# Side-chain replacements in a minibinder against a *Pseudokineococcus* polyketide cyclase family protein

An exposed β-sheet poses a mixed chemical problem for a binder. At this site on the polyketide cyclase/dehydrase/lipid transport protein from *Pseudokineococcus*, small residues such as glycine, alanine, serine and valine lie among arginines and acidic side chains. A binder has to cover the nonpolar surface while accommodating charged groups that are costly to remove from water.

Target sequence: MRVVVEVVARRPAPVVWRHLTDWPWQSASIPLTRVLSTGPASFVGRTAVLGVGFDDPMDVVRRQDPTAGAPADGAREGVAVLAKRGSVVRGSAAVRVVPLTPGSCLVVWGEDVDVLPRRLPRALARPLDRLLAVPAWWGLRGVVVDMVRRVEAERPEPLEA

Starting minibinder, 84 residues: DYDVYVTSDLDEDSTVKVDLYVDGDYVYVRVYVDDDGKTYDFKFKVDVDDPMPFSYSYDSIDGINVLVIRFEGEFYVNVYKDED

This is the structural model for those sequences.
Amino acid sequence: MRVVVEVVARRPAPVVWRHLTDWPWQSASIPLTRVLSTGPASFVGRTAVLGVGFDDPMDVVRRQDPTAGAPADGAREGVAVLAKRGSVVRGSAAVRVVPLTPGSCLVVWGEDVDVLPRRLPRALARPLDRLLAVPAWWGLRGVVVDMVRRVEAERPEPLEA
Amino acid sequence: DYDVYVTSDLDEDSTVKVDLYVDGDYVYVRVYVDDDGKTYDFKFKVDVDDPMPFSYSYDSIDGINVLVIRFEGEFYVNVYKDED
């Protein structure tokens, strides 16, 4: 299952990045889910309904922080590549924060995952992935939009030097 | 011309050597596990026309798991043992 969402944020890339990569901060935007730090480069998304749920552990296998400014000034995008090795969700995610102007950036959040990889044959996984891709896209987009709006709701900070 | 980053979550007494090369549409991963003296050969199809800048591949041989993440010109190879 592959899903990519793109959301424009009206804040500098380093500001947006600082919030997005404070992984537990994401909890308030993800329904029924708490994001908990499990190490300096690892965290878990714990989703539960009425005491029944699952964990989505993630390891950060690449991290590059963005620089301030615009692309014309050579501003670097932020990148985090995540490995998902859980029993419910296996795959990868990539979160990018791409500077557009000194005060704006594009958040690109992509996931390439298999759900229940040990319990679902590949022949059944392809039709299921197509059926789930539309609701997954809407769900992820809602989460990312909410994260961006939460960053934008904070009082603007001076750009980092 | 590829940057390769390898991690291993096998027990701390194990050493793992990983060789990776790309030939056409395929990435070949050879894993040598010192503890059992065995070599494990994995083959992953890479879609060069893939519109996404990243993808993942996974395979398992005799309890040795390999998760490969491609991000642009970089490969992140995770080798780990998992319980059934």

All structures and all changes in binding described here come from computation, not from measurement. Each design applies script-chosen replacements in the binder to the baseline, meaning the best design so far, and is compared with it.

## The central strand and its neighbours

Design 1 combines F54W, Y80M and E83Q. Binder Phe54 lies on a central target patch of Ser92, Ala93, Ala94, Gly110 and Glu111, and makes a backbone hydrogen bond to target Arg2. Binder Tyr80 rests against target Arg85, and binder Glu83 has no stable partner. Predicted binding is weaker. Trp54 contacts target Val4 and Asp112 in place of Ser92 to Ala94, Met80 meets target Asp59 and Arg85, and Gln83 remains free. The indole may be too large for the patch, although its effect is not isolated.

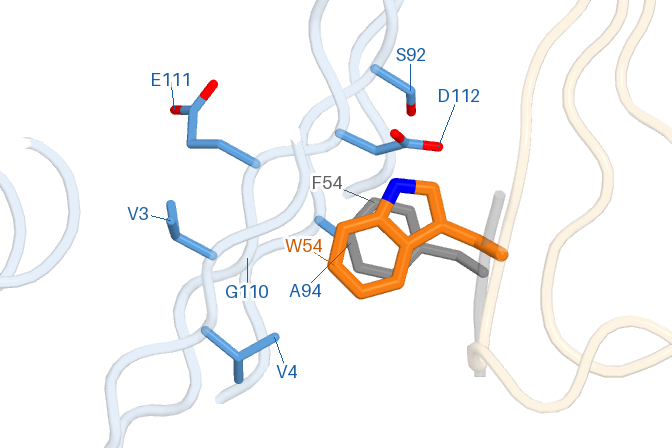
F54W near target Val4, Ser92, Ala94 and Gly110, with the old side chain in gray, the new one in orange and target residues in blue. Dashes in these pictures mark polar contacts in a single prediction; some don't hold up in repeat predictions, and the text doesn't count them.

Design 2 pairs F54D, on the same patch, with F71L, where the binder's phenylalanine covers target Arg62, Val79, Val81 and Ala94. The modelled interface deteriorates. Asp54 hydrogen-bonds to target Ser92, but both new side chains pack only against Ala94. The polar bond probably does not repay the lost nonpolar contact.

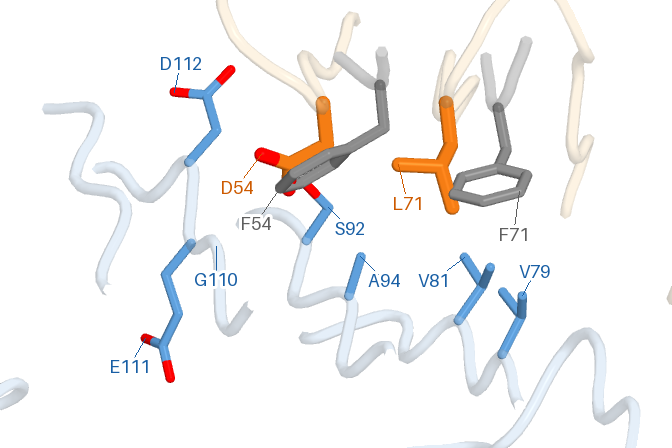
F54D and F71L beside target Val79, Val81, Ser92 and Ala94.

Design 3 changes only the phenylalanine on the central patch, through F54I. The modelled interaction gets stronger, and this becomes the baseline. Ile54 covers the same patch without the backbone bond to target Arg2. Meanwhile binder Pro53 reaches target Val4, binder Tyr76 reaches target Val81, and binder Glu72 forms a salt bridge with target Arg96. A branched aliphatic group may let the two surfaces settle together better than the ring does.

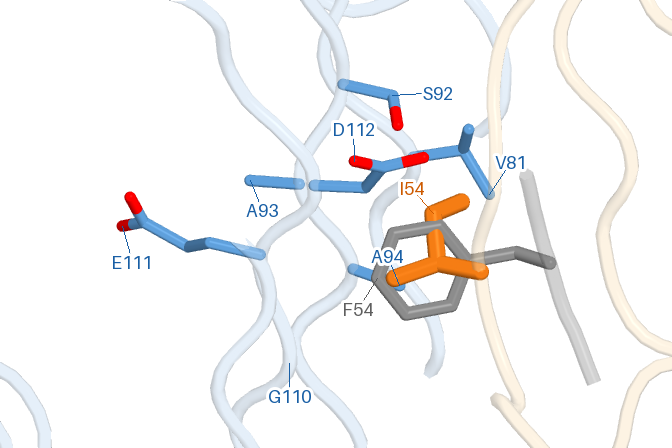
F54I against target Ser92, Ala93, Ala94 and Gly110.

Design 4 introduces Y56M and E72Y. Binder Tyr56 lies along target Arg90, Gly91 and Asp112 to Asp114, with hydrogen bonds that include the Arg90 backbone and Asp114. Binder Glu72 pairs with target Arg96, close to the like charge of target Glu77. The result is a far poorer predicted binder, with no reliable bound arrangement. Losing the tyrosine's side-chain hydrogen bonds may contribute, but there are no new contacts to interpret.

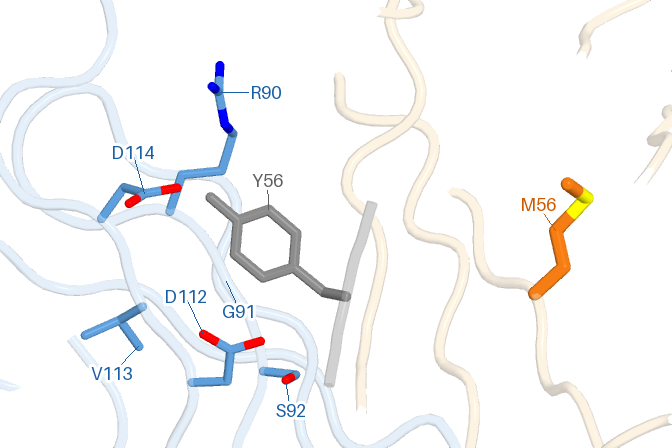
Y56M superimposed on the earlier pose, near target Arg90, Asp112 and Asp114.

## The charged rim and adjoining strands

Design 5 carries E74A and Y76R. Binder Glu74 forms a salt bridge with target Arg62, while binder Tyr76 hydrogen-bonds to that arginine and covers target Val61 and Val81. By the model, this design is much less likely to bind, and it cannot be placed with confidence. Removing an acid and adding a cation beside Arg62 plausibly turns attraction into repulsion.

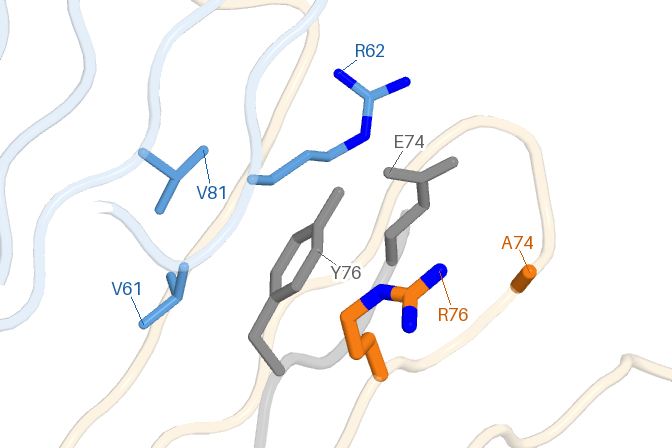
Y76R and E74A with target Val61, Arg62 and Val81.

Design 6 makes N78K and Y80F, both beside target Arg85, which hydrogen-bonds to binder Asn78 and lies against binder Tyr80. Predicted binding is stronger, and both replacements join Ile54 in the baseline. Lys78 contacts target Ala83 and forms a salt bridge with target Asp59, despite the nearby positive charge of Arg85. Phe80 keeps the ring contact with Arg85. The added contacts may help, but the two replacements cannot be credited separately.

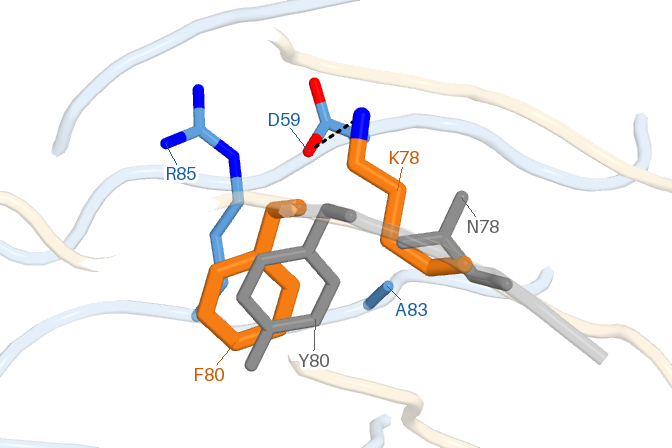
N78K and Y80F near target Asp59, Ala83 and Arg85.

Design 7 combines P53Q, Y58I and K78R. Binder Pro53 touches target Val4, binder Tyr58 touches target Arg90, and binder Lys78 pairs with target Asp59. The modelled interaction gets much weaker. Ile58 and Arg78 keep their predecessors' partners, but Gln53 turns to target Arg2, and binder Met52 loses both Arg2 and Val4. Disturbed packing in this binder loop is one possible cause.

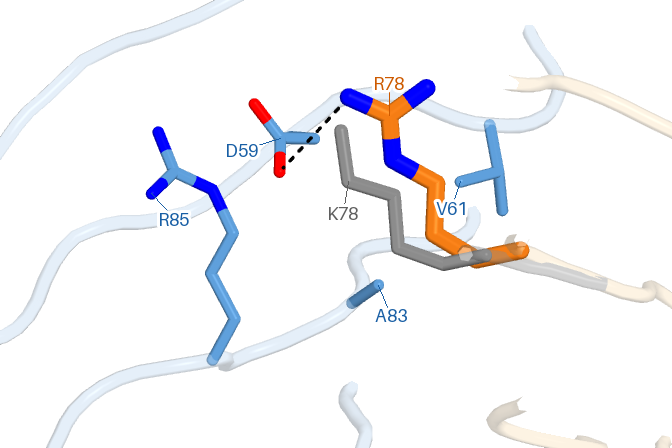
K78R among target Asp59, Val61, Ala83 and Arg85.

Design 8 joins Y56M to L67I. Binder Tyr56 has its hydrogen bonds to target Arg90 and Asp114, and binder Leu67 leans on target Arg85. This is a poorer predicted binder. Met56 retains much of the packing and a backbone bond to target Asp112, but makes no side-chain hydrogen bonds, while Ile67 only grazes the target. Either loss could account for the decline.

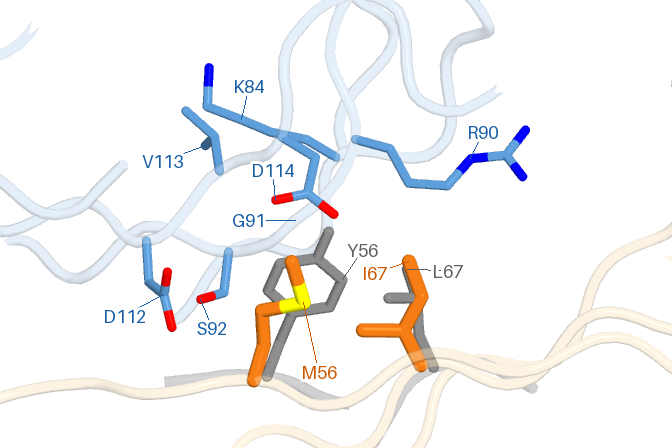
Y56M and L67I near target Lys84, Arg90, Gly91 and Asp112.

In design 9, I54S alters the binder residue on the central patch, and Y76K alters the one over target Val61, Arg62 and Val81. Predicted binding is far weaker, and no dependable complex emerges. Serine offers little nonpolar surface and lysine brings a positive charge toward Arg62, so both are plausible liabilities.

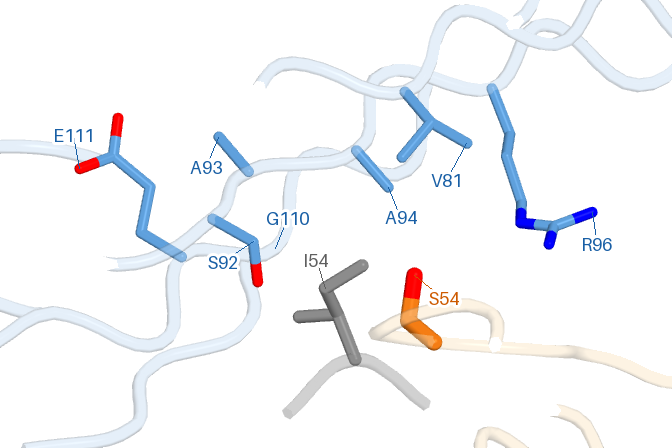
I54S with target Ser92, Ala93, Ala94 and Gly110.

Design 10 applies Y56V and E72L, to the binder tyrosine between target Arg90 and Asp114 and the binder glutamate paired with target Arg96. The modelled interface deteriorates sharply, leaving the binder's position uncertain. Valine, like methionine, may be ill suited to the polar surroundings of position 56, although the second replacement confounds that reading.

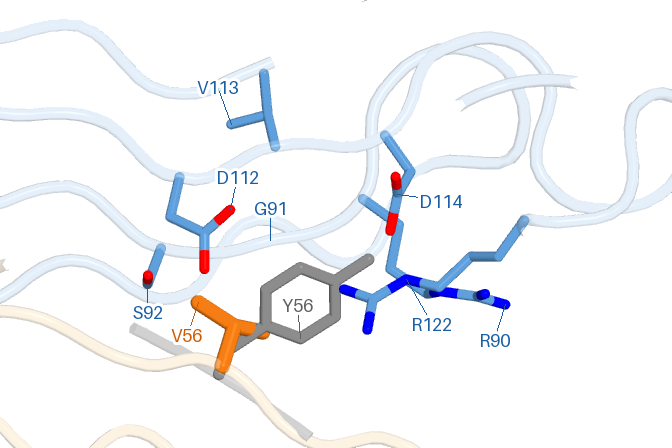
Y56V overlaid on the earlier pose, beside target Arg90, Ser92, Asp112 and Asp114.

Design 11 contains K78V and F80Y. Binder Lys78 contacts target Asp59 and Ala83, and binder Phe80 rests on target Arg85. Predicted binding is essentially unchanged, so the baseline keeps Lys78 and Phe80. Val78 makes only glancing contact, Tyr80 stays on Arg85, and binder Tyr5 reaches target Val61. The salt bridge to Asp59 thus appears dispensable, perhaps because removing the lysine also relieves repulsion from Arg85.

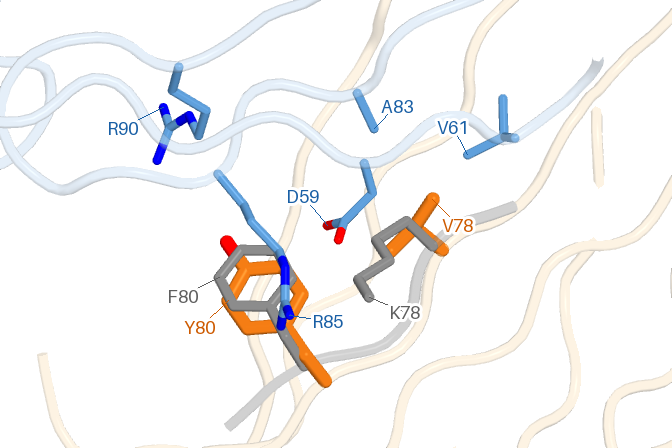
K78V and F80Y beside target Asp59, Val61, Ala83 and Arg85.

## The sheet face and flanking loops

Design 12 brings together I54V, Y58W and D82T. Binder Ile54 covers the central patch, binder Tyr58 lies against target Arg90, and binder Asp82 just brushes target Arg118. The model finds this design far less likely to bind and gives it no trustworthy placement. Reduced central packing, added bulk and a lost negative charge could each contribute, and no contacts are available to distinguish them.

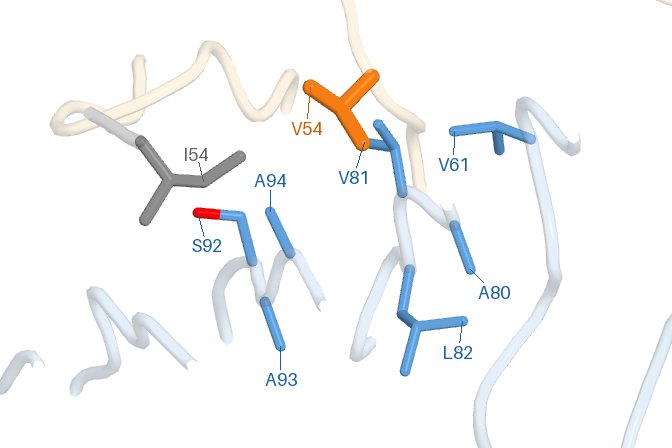
I54V superimposed on the earlier pose, near target Val81, Ser92, Ala93 and Ala94.

Design 13 makes D47E and Y56N. Binder Asp47 has no persistent target contact, whereas binder Tyr56 spans target Arg90, Gly91, Asp112 to Asp114 and Arg122. The modelled interface improves, and both replacements are carried forward. Asn56 keeps the backbone bond to Asp112 and hydrogen-bonds to the side chain and backbone of target Ser92. Binder Tyr58 now hydrogen-bonds to target Asp114. A short, neutral amide seems to supply polar bonds that methionine and valine cannot. Since Glu47 also lacks a partner, this is the likelier explanation, though Y56N is not tested alone.

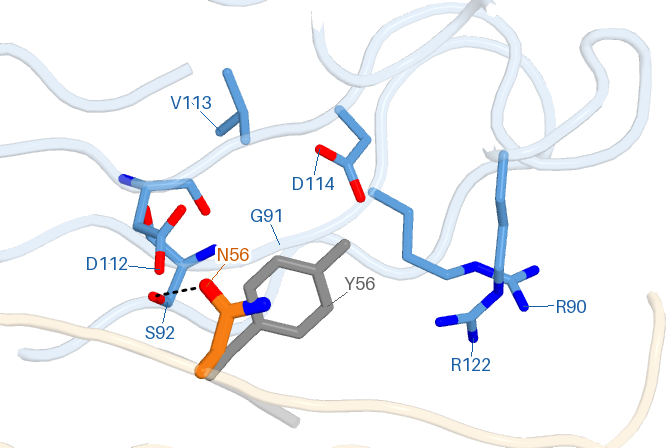
Y56N among target Gly91, Ser92, Asp112 and Asp114.

Design 14 has the single replacement I69Y, at a binder residue seated on target Ala83 and Ser92. Predicted binding is much weaker. The binder shifts, Tyr69 lies instead on target Val61, Arg62 and Val81, and binder Met52 and Pro53 lose their respective contacts with target Arg2 and Val4. The original seat probably lacks room for a tyrosine ring.

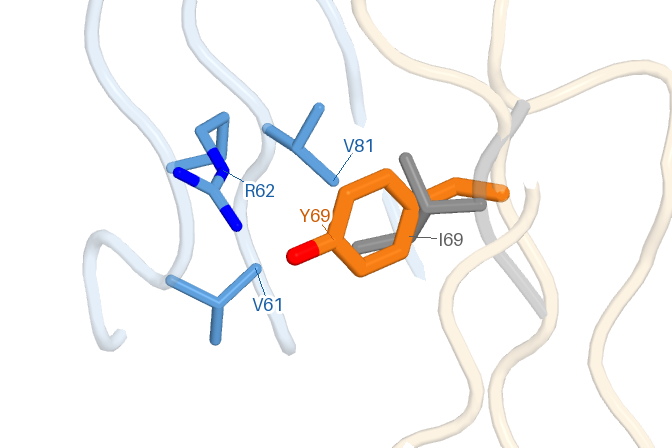
I69Y with the old binder overlaid on the new pose, beside target Val61, Arg62 and Val81.

Design 15 combines P53F, N65V and E72N. Binder Pro53 touches target Val4, binder Asn65 hydrogen-bonds to target Arg90, and binder Glu72 sits near target Arg96 and Glu77. This is a better predicted binder, and all three replacements enter the baseline. Phe53 spreads across target Val4, Ala94, Arg96, Val108 and Gly110. Val65 scarcely reaches Arg90, which now forms a salt bridge with binder Asp82, and Asn72 has no stable partner. Broader nonpolar burial plausibly outweighs the lost polar bonds, though relief of repulsion from target Glu77 may also help.

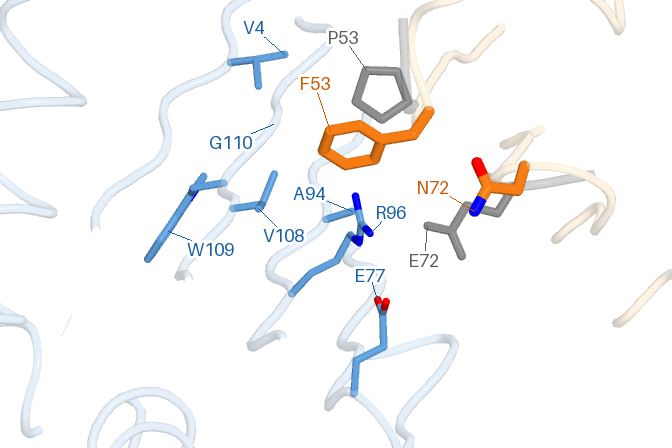
P53F and E72N near target Val4, Glu77, Ala94, Arg96 and Val108.

Design 16 introduces N56E, Y76H and F80I. Binder Asn56 bonds to target Ser92 and Asp112, binder Tyr76 covers target Val61 and Arg62, and binder Phe80 lies against target Arg85 and Arg90. The modelled interaction gets far weaker, with no well-defined complex. Glu56 would bring a negative charge toward target Asp112 and Asp114, and the other replacements may reduce packing against the arginines.

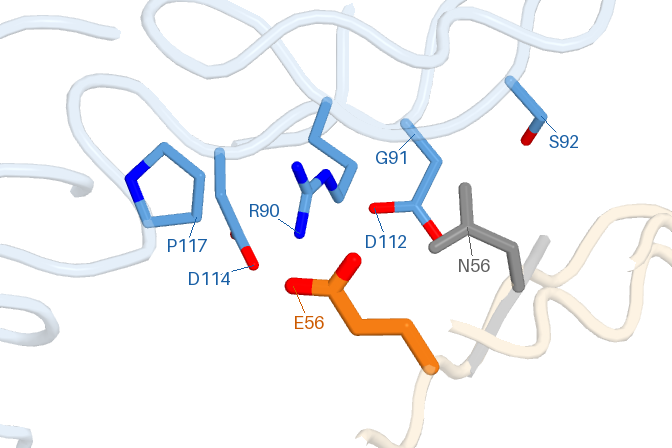
N56E overlaid on the earlier pose, near target Ser92, Asp112 and Asp114.

## The whole interface

Design 15 is the best overall and a far better predicted binder than the start, with a confidently modelled interface. It carries D47E, P53F, F54I, Y56N, N65V, E72N, N78K and Y80F.

Final sequence: DYDVYVTSDLDEDSTVKVDLYVDGDYVYVRVYVDDDGKTYDFKFKVEVDDPMFISNSYDSIDGIVVLVIRFNGEFYVKVFKDED

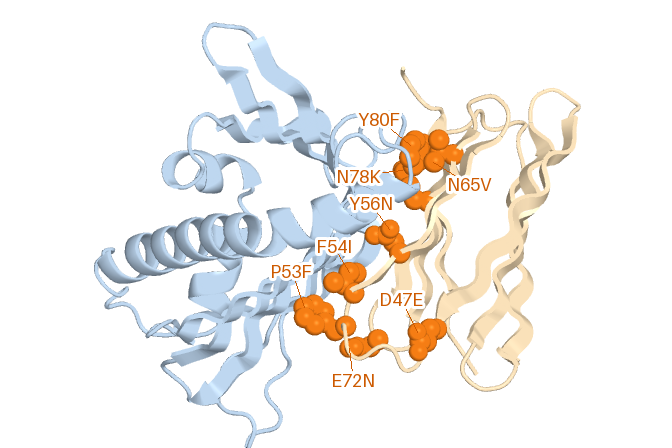
The final complex, with the target in pale blue, the binder in pale orange and side chains that differ from the start as orange spheres.

The predictions favor a nonpolar centre with carefully matched side-chain sizes. Binder Met52 and Phe53 cover the surface around target Val4 and Gly110, Ile54 sits on the central patch, Ile69 fits against target Ala83 and Ser92, and Phe71 covers target Val79 and Val81. Only the preferences for isoleucine over phenylalanine at position 54 and over tyrosine at position 69 rest on single replacements, so the other assignments are less certain.

Around this centre, the predictions favor a neutral hydrogen-bonding residue at binder position 56, aromatic rings at 58, 76 and 80 against the target's arginines, and acids at 50, 74 and 82 to pair with target Arg2, Arg62, and Arg90 and Arg118. Salt bridges from binder positions 72 and 78 appear optional. Poorer predicted binders suggest avoiding tryptophan or small polar residues at 54, nonpolar or acidic residues at 56, a bulky ring at 69, and positive charge at 76 beside target Arg62.